Target: iron-sulfur cluster assembly protein CyaY from Rhodospirillales, MELSAFETIADTTLGSYAEIIDEAIGDVADVDFQSGILTIELDSGGQYVINKQAPTRQVWVSSPVSGASHFTYEDGVWRATRSDDVLAEMLSKELTDKTGVTVAL

Starting antibody Fv, numbered sequentially along each chain: VH: EVQLQESGTELVKPGASVKISCKASGYTFTSHIMHWVKQRPEQGLEWIGYINPKTGRTKYNEKFKVKATLTADQSSSTAYMQLNSLTSEDSAVYFCKRIESLETGEEYWGQGTTLTVSS VL: DIELTQSPSSLSASLGGKVTITCKASQDIKYELGWYQHKPGKGPRLLIHYASTLQPGIPSRFRGSGSGRDYSFSISNLEGGDIATYYCLQYTDVETFGGGTKLEIK

Folding the sequences together gives this model.
């Protein structure tokens, strides 16, 4: 994947996630997206950090539930390199489970 | 208690196909992907690919995309690797492995299946 | 594709000695490198995870270090049971093994 295409797709993804997550759970979480880094601090405890890794063309996730994972953009979705999870599905499930509020990414 | 039990030693003719099995026990088979690794004495270890047993989705090392086909049977908790158009280069020990935790590196390996391709 | 260049391909050393093996990646892998021991008739055994973290039950005479693209693995106080082939593995993008290092002790 070209670097510029990666940067555009990744920024669009993370920006969209920030908006959707903040709208859904902003009352119980602190959602911040700055400089290509999306952070989600849950009031119940735990922090997500989601950032771009341009050299590998990956999005990296640190989750208080599932730990560290790396995602590549394949066939229109971000997929984990070592678990085959889809990023949108993983985050939606984890955030919904942690907050009791439906998050649909 | 997690165990990966591979099929026994295989002796096959060039040009044939073989299907190697990896039976999983001690965990929920669909909760983790299954990796496959080739080992030859002079060429070392090579990652072949993985299968997601829940969805059947696969990812391959480009070198093995045509050679190998990975499948899984949820009802028997068994992953399979089919190798096609066998040559002497396919003579190797084949391992399945499962990664428990990316954070700790904990993983489980099968005992290996020795494949001998002889004319 | 991330390539790993492992050196040397073979080593010979004395009991009680020390050996060092290097692994160089084609790009920054940010410590996502494991070290494996492989003996004939057995499956590979993970010794070190995340460049430097020993697996449970692995003696501290096994050591990993490095960063970026350049990683090292050492064995001190060599024992006969250390006769094996050793491999690095990167797991930042899929998996790639190094070419291996055959260790003989004599």
């Amino acid at each position: 994947m070209e670097l510029s295409a990666f940067e555009t797709i990744a920024d669009t993804t993370l920006g969209s996630y920030a908006e959707i997550i903040d709208e859904a759970i902003g009352d119980v979480a602190d959602v911040d997206f700055q400089s290509g880094i999306l952070t989600i601090e849950l009031d119940s405890g735990g922090q997500y950090v989601i950032n771009k890794q341009a050299p590998t063309r990956q999005v990296w996730v640190s989750s208080p539930v599932s730990g560290a994972s790396h995602f590549t953009y394949e066939d229109g979705v971000w997929r984990a390199t070592r678990s085959d999870d889809v990023l949108a599905e993983m985050l939606s499930k984890e955030l919904t489970d942690k907050t009791g509020v439906t998050v649909a990414l | 208690e997690v165990q990966l039990q591979e099929s026994g030693t295989e002796l096959v003719k060039p040009g044939a196909s073989v299907k190697i099995s990896c039976k999983a026990s001690g965990y929920t088979f669909t909760s983790h992907i299954m990796h496959w690794v080739k080992q030859r004495p002079e060429q070392g270890l090579e990652w072949i690919g993985y299968i997601n047993p829940k969805t059947g989705r696969t990812k391959y090392n480009e070198k093995f995309k045509v050679k190998a086909t990975l499948t899984a049977d949820q009802s028997s908790s068994t992953a399979y690797m089919q190798l096609n158009s066998l040559t002497s280069e396919d003579s190797a020990v084949y391992f399945c492995k499962r990664i428990e935790s990316l954070e700790t590196g904990e993983e489980y390996w099968g005992q290996g299946t020795t494949l001998t391709v002889s004319s | 594709d991330i390539e790993l260049t492992q050196s040397p391909s073979s080593l010979s050393a004395s009991l009680g000695g020390k050996v060092t093996i290097t692994c160089k990646a084609s790009q920054d892998i940010k410590y996502e490198l494991g070290w494996y021991q492989h003996k004939p008739g057995k499956g590979p055994r993970l010794l070190i995870h995340y460049a430097s973290t020993l697996q449970p039950g692995i003696p501290s005479r096994f050591r990993g270090s490095g960063s970026g693209r350049d990683y090292s693995f050492s064995i001190s106080n060599l024992e006969g049971g250390d006769i094996a082939t050793y491999y690095c593995l990167q797991y930042t993008d899929v998996e790639t093994f190094g070419g291996g290092t055959k260790l003989e002790i004599k």

All structures and binding outcomes here were predicted by computation, and none was tested experimentally.

## VL E32K

VL E32, in CDR-L1, lay against target H70 and hydrogen-bonded to it. E32K was flagged as probably much looser than the starting design, which remained the working design. The mutant could not be placed reliably on the target. A flexible, positively charged lysine may have been a poor neighbor for the histidine ring.

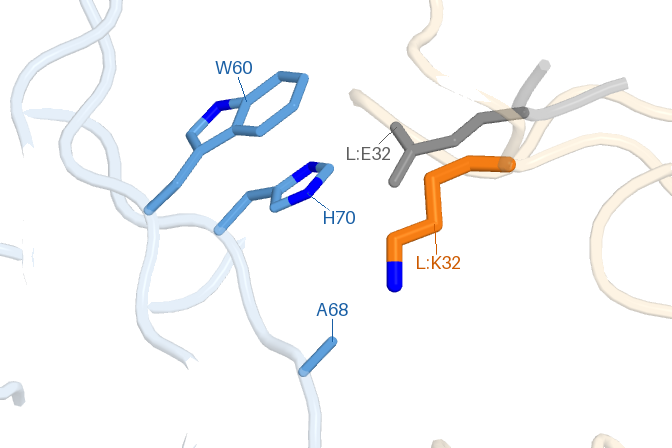
VL E32K near target W60, A68 and H70, with the old side chain gray, the new one orange and the target blue. Throughout, dashed lines are the polar contacts of just the one model drawn; the text counts only contacts that most of the models share.

## VH I99T

VH I99, in CDR-H3, only grazed target R82. Introduced into the working design, I99T produced a large predicted loss of binding and was dropped. No dependable pose emerged. So light a contact did not explain the loss, though the larger, nonpolar isoleucine may have supported the loop's shape.

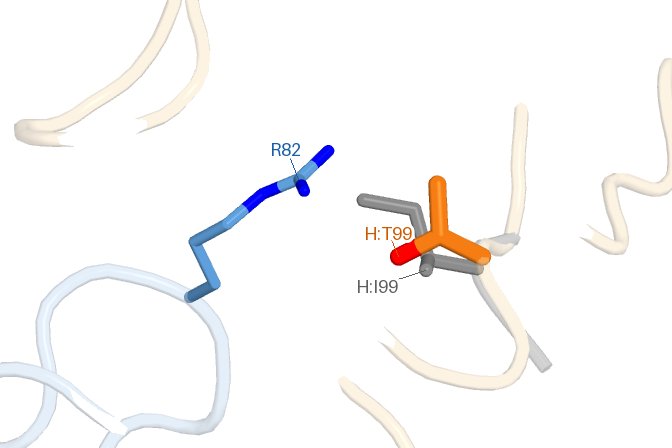
VH I99T beside target R82, overlaid on the working design's pose.

## VH I33N + VH R57L

VH I33, in CDR-H1, rested on target R82 and S83. VH R57, in CDR-H2, formed salt bridges with target E74 and D84 while lying against the like-charged R79. With I33N + R57L, predicted binding came out far weaker, and neither was kept. The pose was uncertain. Making a nonpolar contact polar or removing the charge between two acids could each have been responsible.

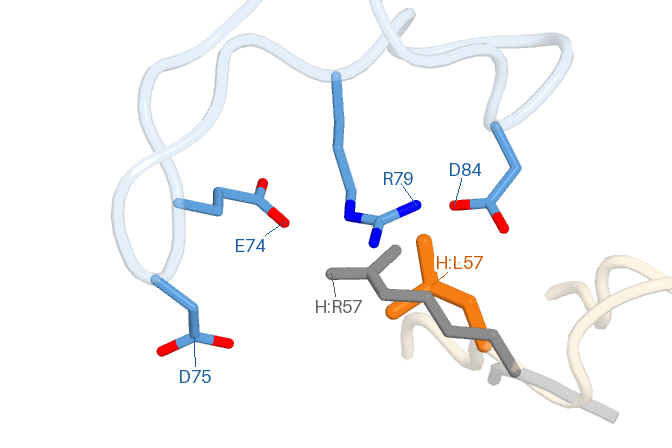
VH R57L near target E74, D75, R79 and D84, overlaid on the working design's pose.

## VH N52T + VH L102D

VH N52, in CDR-H2, hydrogen-bonded to target D84, and VH L102, in CDR-H3, leaned on target R82. The N52T + L102D mutant was predicted to bind much worse and was set aside. Its placement was unresolved. Threonine may have been too short to reach D84, while aspartate, despite complementing arginine's charge, lacked leucine's nonpolar surface.

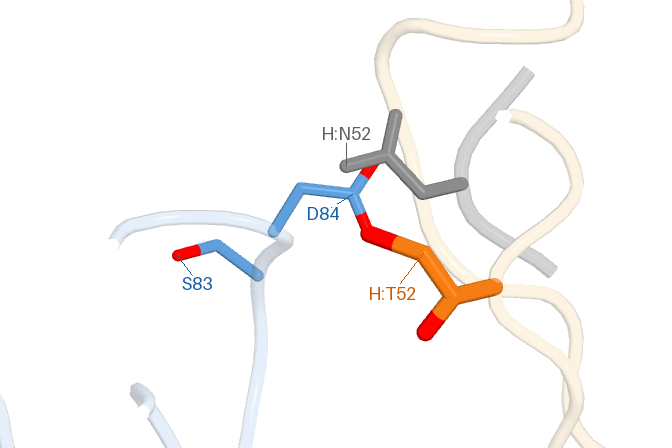
VH N52T beside target S83 and D84.

## VH I33V + VL E32Y

VH I33 contacted target R82 and S83, and VL E32 hydrogen-bonded to target H70. I33V + E32Y was flagged as probably much tighter and became the working design.

VH V33 kept the S83 contact, and VL Y32 lay against both target W60 and H70. VH H35 now met R82 and hydrogen-bonded to its backbone, while VH L102 reached target A68. Tyrosine plausibly suited the two aromatic side chains better than either charged residue had, although its effect was not separated from the valine's.

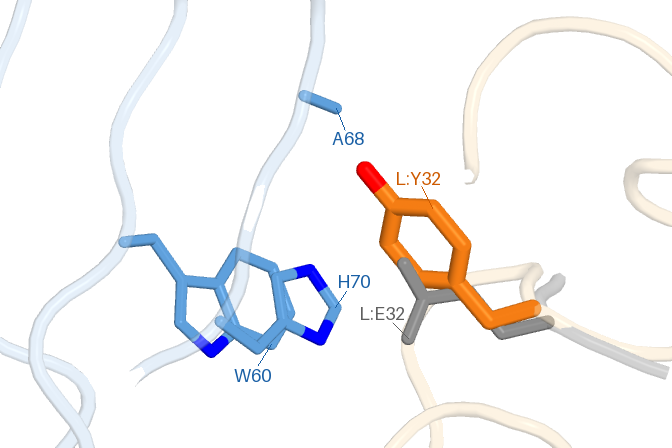
VL E32Y near target W60, A68 and H70.

## VL D93E + VL E95K

In CDR-L3, VL D93 brushed target Q58, T72 and T81, and VL E95 formed a salt bridge with target R82. Introduced together, D93E + E95K produced a large predicted loss and were discarded. No reliable complex was obtained. Facing R82 with a positive charge was the likeliest cause, but the longer acid at VL 93 was not tested alone.

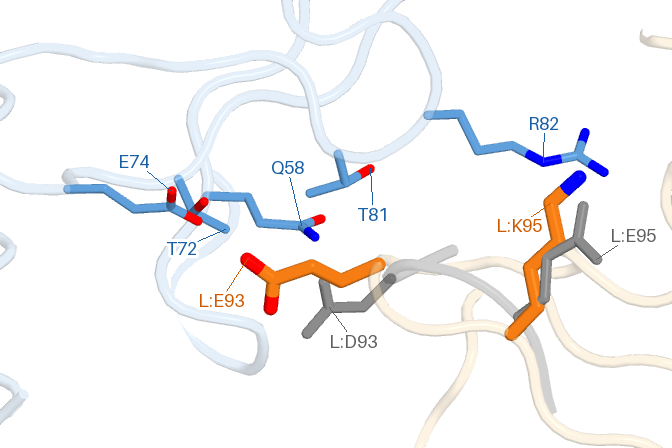
VL D93E + E95K near target Q58, T72, E74, T81 and R82, overlaid on the working design's pose.

## VH H35Q + VL K30F

VH H35 touched target R82 and hydrogen-bonded to its backbone, while VL K30, in CDR-L1, lay on target W60. With H35Q + K30F, predicted binding came out stronger, and both were carried forward.

VL F30 contacted target Q53 as well as W60. VH Q35 made no lasting contact, but the VH E100 backbone gained a hydrogen bond to R82, and VH K97 was no longer close to that like charge. VL E95 kept its salt bridge with less close packing. The gain could have come from the ring beside W60, the rearrangement around R82, or both.

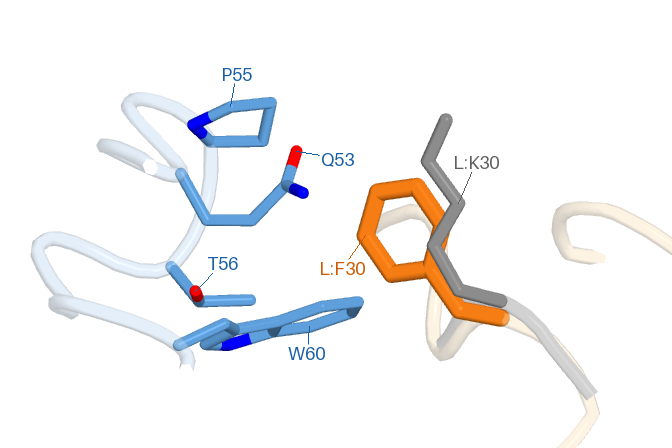
VL K30F near target Q53, P55, T56 and W60.

## VH N52L + VL D28F

VH N52 hydrogen-bonded to target D84, and VL D28, in CDR-L1, skimmed target T56. The N52L + D28F mutant was expected to bind much worse and was not kept. Its position on the target was uncertain. Leucine could not donate a hydrogen bond to D84, a plausible cost, though the bulky phenylalanine may also have interfered.

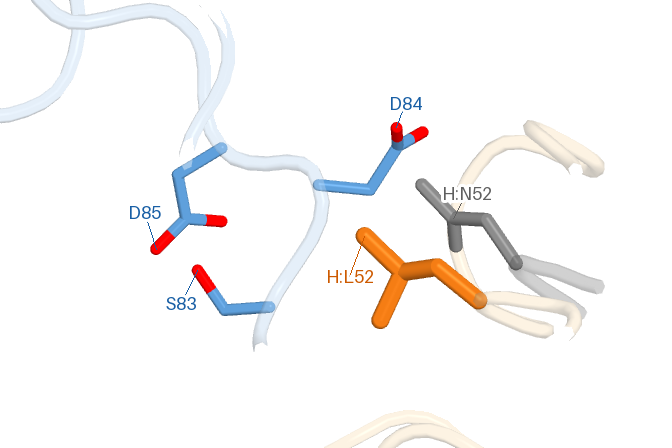
VH N52L near target S83, D84 and D85, overlaid on the working design's pose.

## VH K59N + VL D93L

VH K59, in CDR-H2, formed a salt bridge with target E74, while VL D93 lightly touched target Q58, T72 and T81. K59N + D93L was flagged as probably far looser and was dropped.

VH N59 only grazed T81, and VL L93 had no persistent contact. Hydrogen bonds from VH E100 to target R82 and from VH E103 to the target A68 backbone disappeared. Losing the salt bridge probably hurt, and leucine offered little to the polar residues nearby.

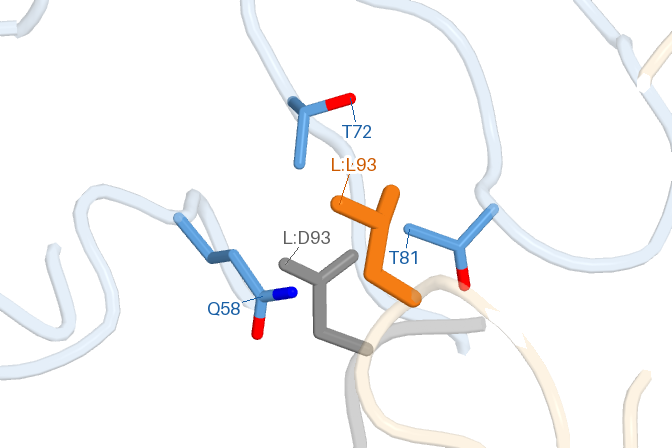
VL D93L near target Q58, T72 and T81.

## VH Y50R + VL F30I

VH Y50, in CDR-H2, lay against target D84 and hydrogen-bonded to it, and VL F30 covered target Q53 and W60. Introduced into the working design, Y50R + F30I produced a large predicted loss, so both were reverted.

Rather than pairing with D84, VH R50 hydrogen-bonded to the target T81 backbone. VL I30 touched target Q53, P55 and T56 but left W60. The new contacts apparently did not make up for those lost at D84 and W60.

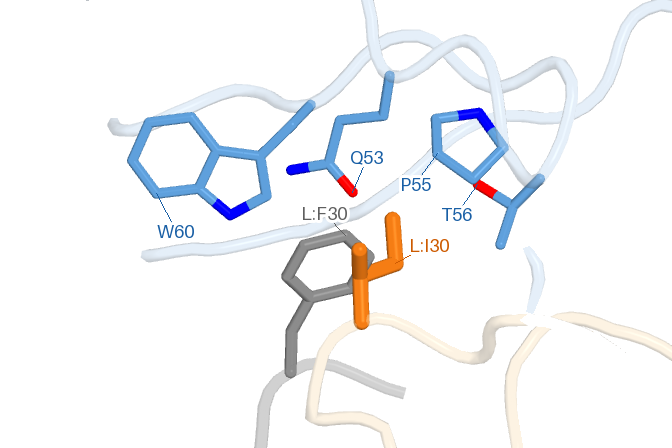
VL F30I near target Q53, P55, T56 and W60.

## VH T55K

VH T55, in CDR-H2, made only glancing contact with target D84. With T55K, predicted binding came out weaker, and threonine was retained. The lysine formed a salt bridge with target E89, so the contacts did not explain the decline. An exposed charge pair may simply have been worth little, given competition from water and the cost of fixing a flexible side chain.

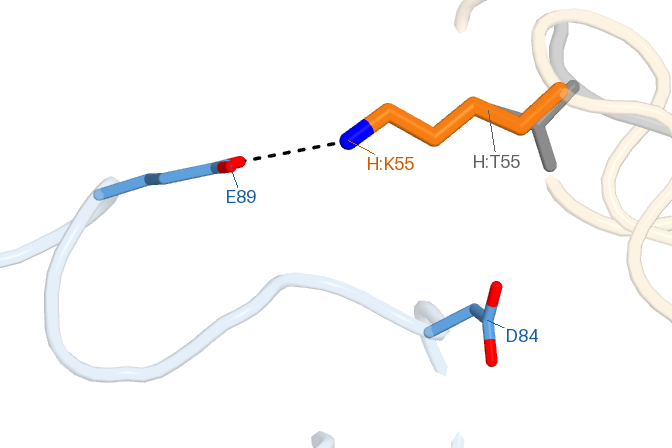
VH T55K near target D84 and E89.

## VH R57M + VL Y91A

VH R57 bridged target E74 and D84, while VL Y91, in CDR-L3, just reached target R82. The R57M + Y91A mutant was predicted to bind much worse and was discarded. It had no trustworthy pose. Methionine, like leucine earlier, could not pair with the acids, although removing the tyrosine ring could also have left a gap beside R82.

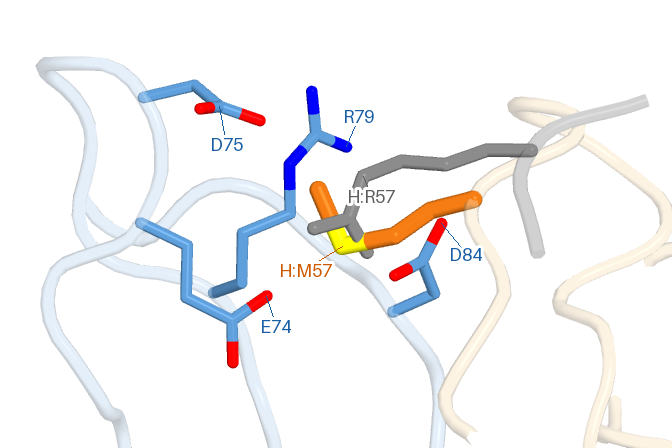
VH R57M near target E74, D75, R79 and D84, overlaid on the working design's pose.

## VH T55G + VH L102M

VH T55 brushed target D84, and VH L102 rested against target A68, S69, H70 and R82. T55G + L102M was flagged as probably indistinguishable from the working design, which stayed unchanged.

VH G55 made no regular contact, while VH M102 touched the same residues as leucine, suggesting that either nonpolar side chain could fill this space. The VH E100 hydrogen bond to R82 was lost, and new ones joined VH K59 to target T72 and VL D93 to target Q58.

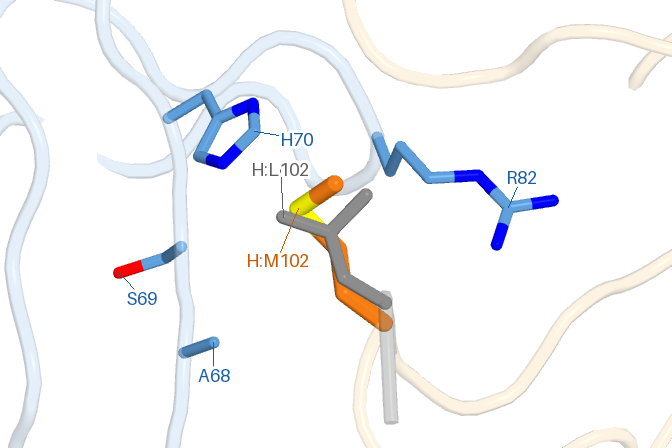
VH L102M near target A68, S69, H70 and R82.

## VH Y50H + VH K59D

VH Y50 hydrogen-bonded to target D84, and VH K59 paired with target E74. Introduced together, Y50H + K59D produced a large predicted loss and were not kept.

The Fv adopted a different pose, with VH H50 grazing target S66 and G67 and VH D59 forming a salt bridge with target R82. Shortening the D84 partner and placing an acid opposite E74 probably undermined the original orientation.

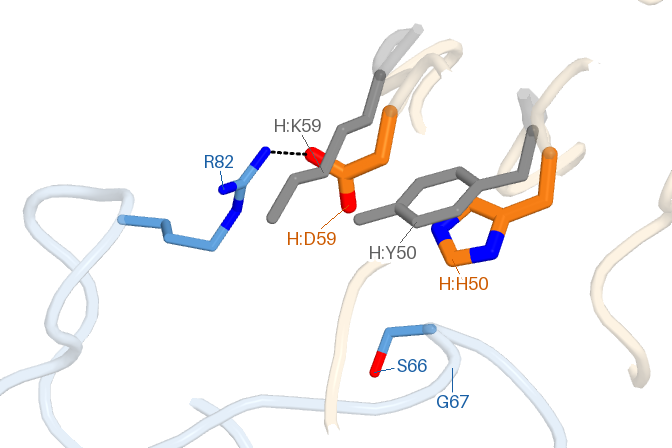
VH Y50H + K59D near target S66, G67 and R82, with the old binder overlaid on the new pose.

## VH V33Q + VH E103Y

VH V33 touched target S83. VH E103, in CDR-H3, lay along target G67 and A68 and hydrogen-bonded to the A68 backbone. With V33Q + E103Y, predicted binding came out far weaker, and both were dropped. The pose could not be established. Glutamine, like asparagine before, made a nonpolar contact polar, and tyrosine may have fitted poorly against the target backbone.

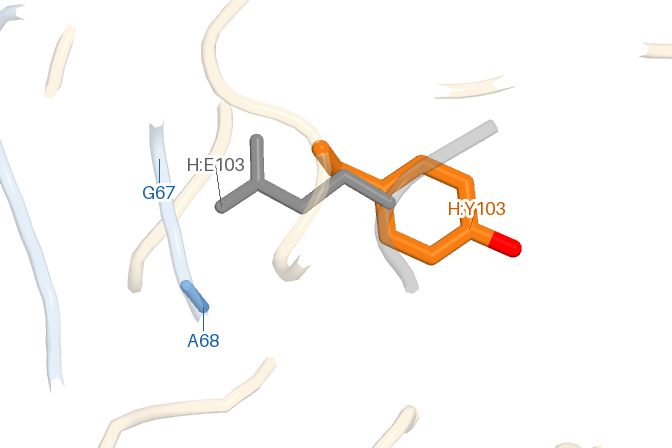
VH E103Y beside target G67 and A68.

## VH S101D + VL F30E

VH S101, in CDR-H3, had no consistent target contact, while VL F30 touched target Q53 and W60. The S101D + F30E mutant was expected to bind much worse and was set aside.

VH D101 also stayed clear of the target, and VL E30 retained only W60. VH L102 lost target A68 and H70, and VH E100 lost its hydrogen bond to target R82. The aspartate may have disturbed an already acidic loop, or glutamate may have suited the tryptophan poorly.

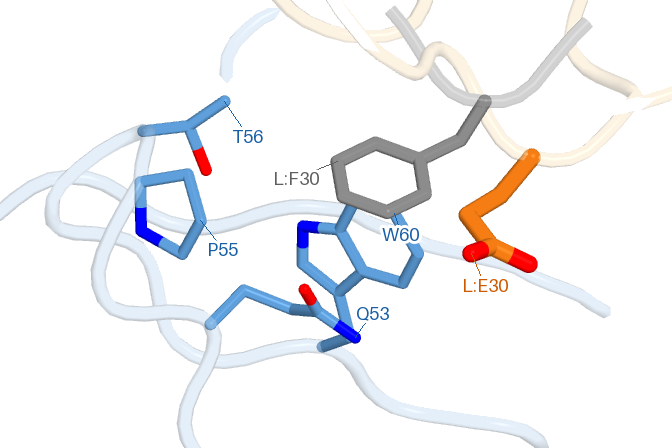
VL F30E near target Q53, P55, T56 and W60.

## VH V33L + VL F30S

VH V33 contacted target S83, and VL F30 lay against target Q53 and W60. V33L + F30S was flagged as probably about equal to the working design and was not adopted.

VH L33 spread across target R82, S83 and D84, while VL S30 still touched W60. VH Y50 lost its packing against D84, and CDR-H3 lost some contact with target G67 and A68. Either the leucine offset the missing ring, or phenylalanine at VL 30 was not essential.

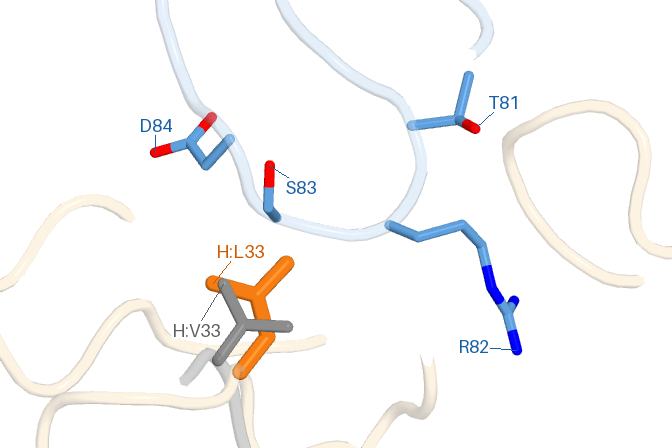
VH V33L near target T81, R82, S83 and D84.

## VL V94Y

VL V94, in CDR-L3, only skimmed target T81 and R82. Introduced into the working design, V94Y produced a predicted gain in binding and was kept.

The tyrosine lay against T81 and hydrogen-bonded to target T72 and E74, while VL D93 gained a hydrogen bond to target Q58. The ring probably filled space that valine had left open and carried its hydroxyl to polar partners beyond valine's reach.

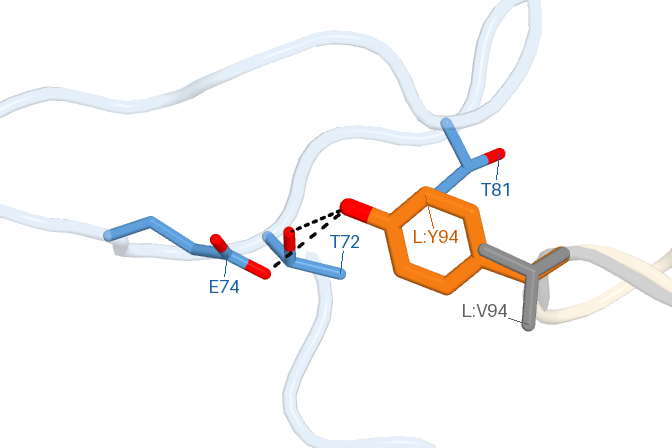
VL V94Y near target T72, E74 and T81.

## Final design and target preferences

The best design carried VH I33V + H35Q and VL K30F + E32Y + V94Y. It had a confidently modelled interface and was predicted to bind far better than the start.

Final sequence: VH: EVQLQESGTELVKPGASVKISCKASGYTFTSHVMQWVKQRPEQGLEWIGYINPKTGRTKYNEKFKVKATLTADQSSSTAYMQLNSLTSEDSAVYFCKRIESLETGEEYWGQGTTLTVSS VL: DIELTQSPSSLSASLGGKVTITCKASQDIFYYLGWYQHKPGKGPRLLIHYASTLQPGIPSRFRGSGSGRDYSFSISNLEGGDIATYYCLQYTDYETFGGGTKLEIK

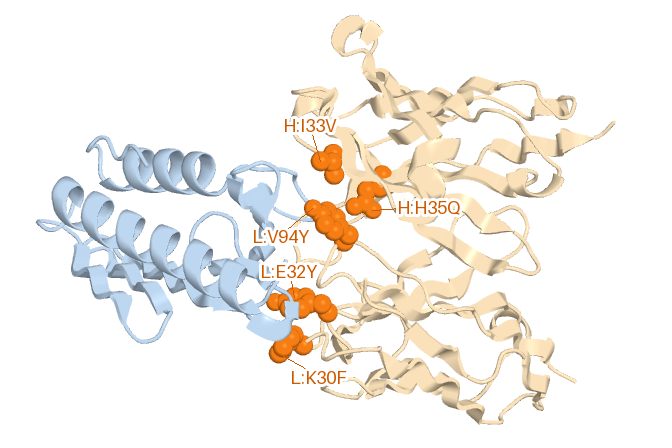
The final complex, with the target pale blue, the binder pale orange and side chains that differ from the start shown as orange spheres.

The predictions favored aromatic residues on VL. Tyrosine at VL 94, reaching target T72, E74 and T81, was the only gain isolated to one mutation. VL Y32 against target W60 and H70 belonged to the largest gain. VL F30 beside target Q53 and W60 also arrived in a favorable pair, though serine was tolerated there alongside VH L33.

At target E74 and D84, the predictions favored keeping positive charges at VH R57 and K59 and hydrogen-bond donors at VH Y50 and N52. Every replacement fared much worse, though always with a second mutation present. Around target R82 and S83, they favored an acid at VL 95, isoleucine at VH 99, and aliphatic side chains at VH 33 (valine or leucine) and VH 102 (leucine or methionine).

The clearest changes to avoid, each tested alone, were lysine at VL 32 or VH 55 and threonine at VH 99. Paired mutations also argued against amides at VH 33, added acids in CDR-H3 and charge reversals at VH 59 or VL 95. A new salt bridge was not by itself enough to improve predicted binding.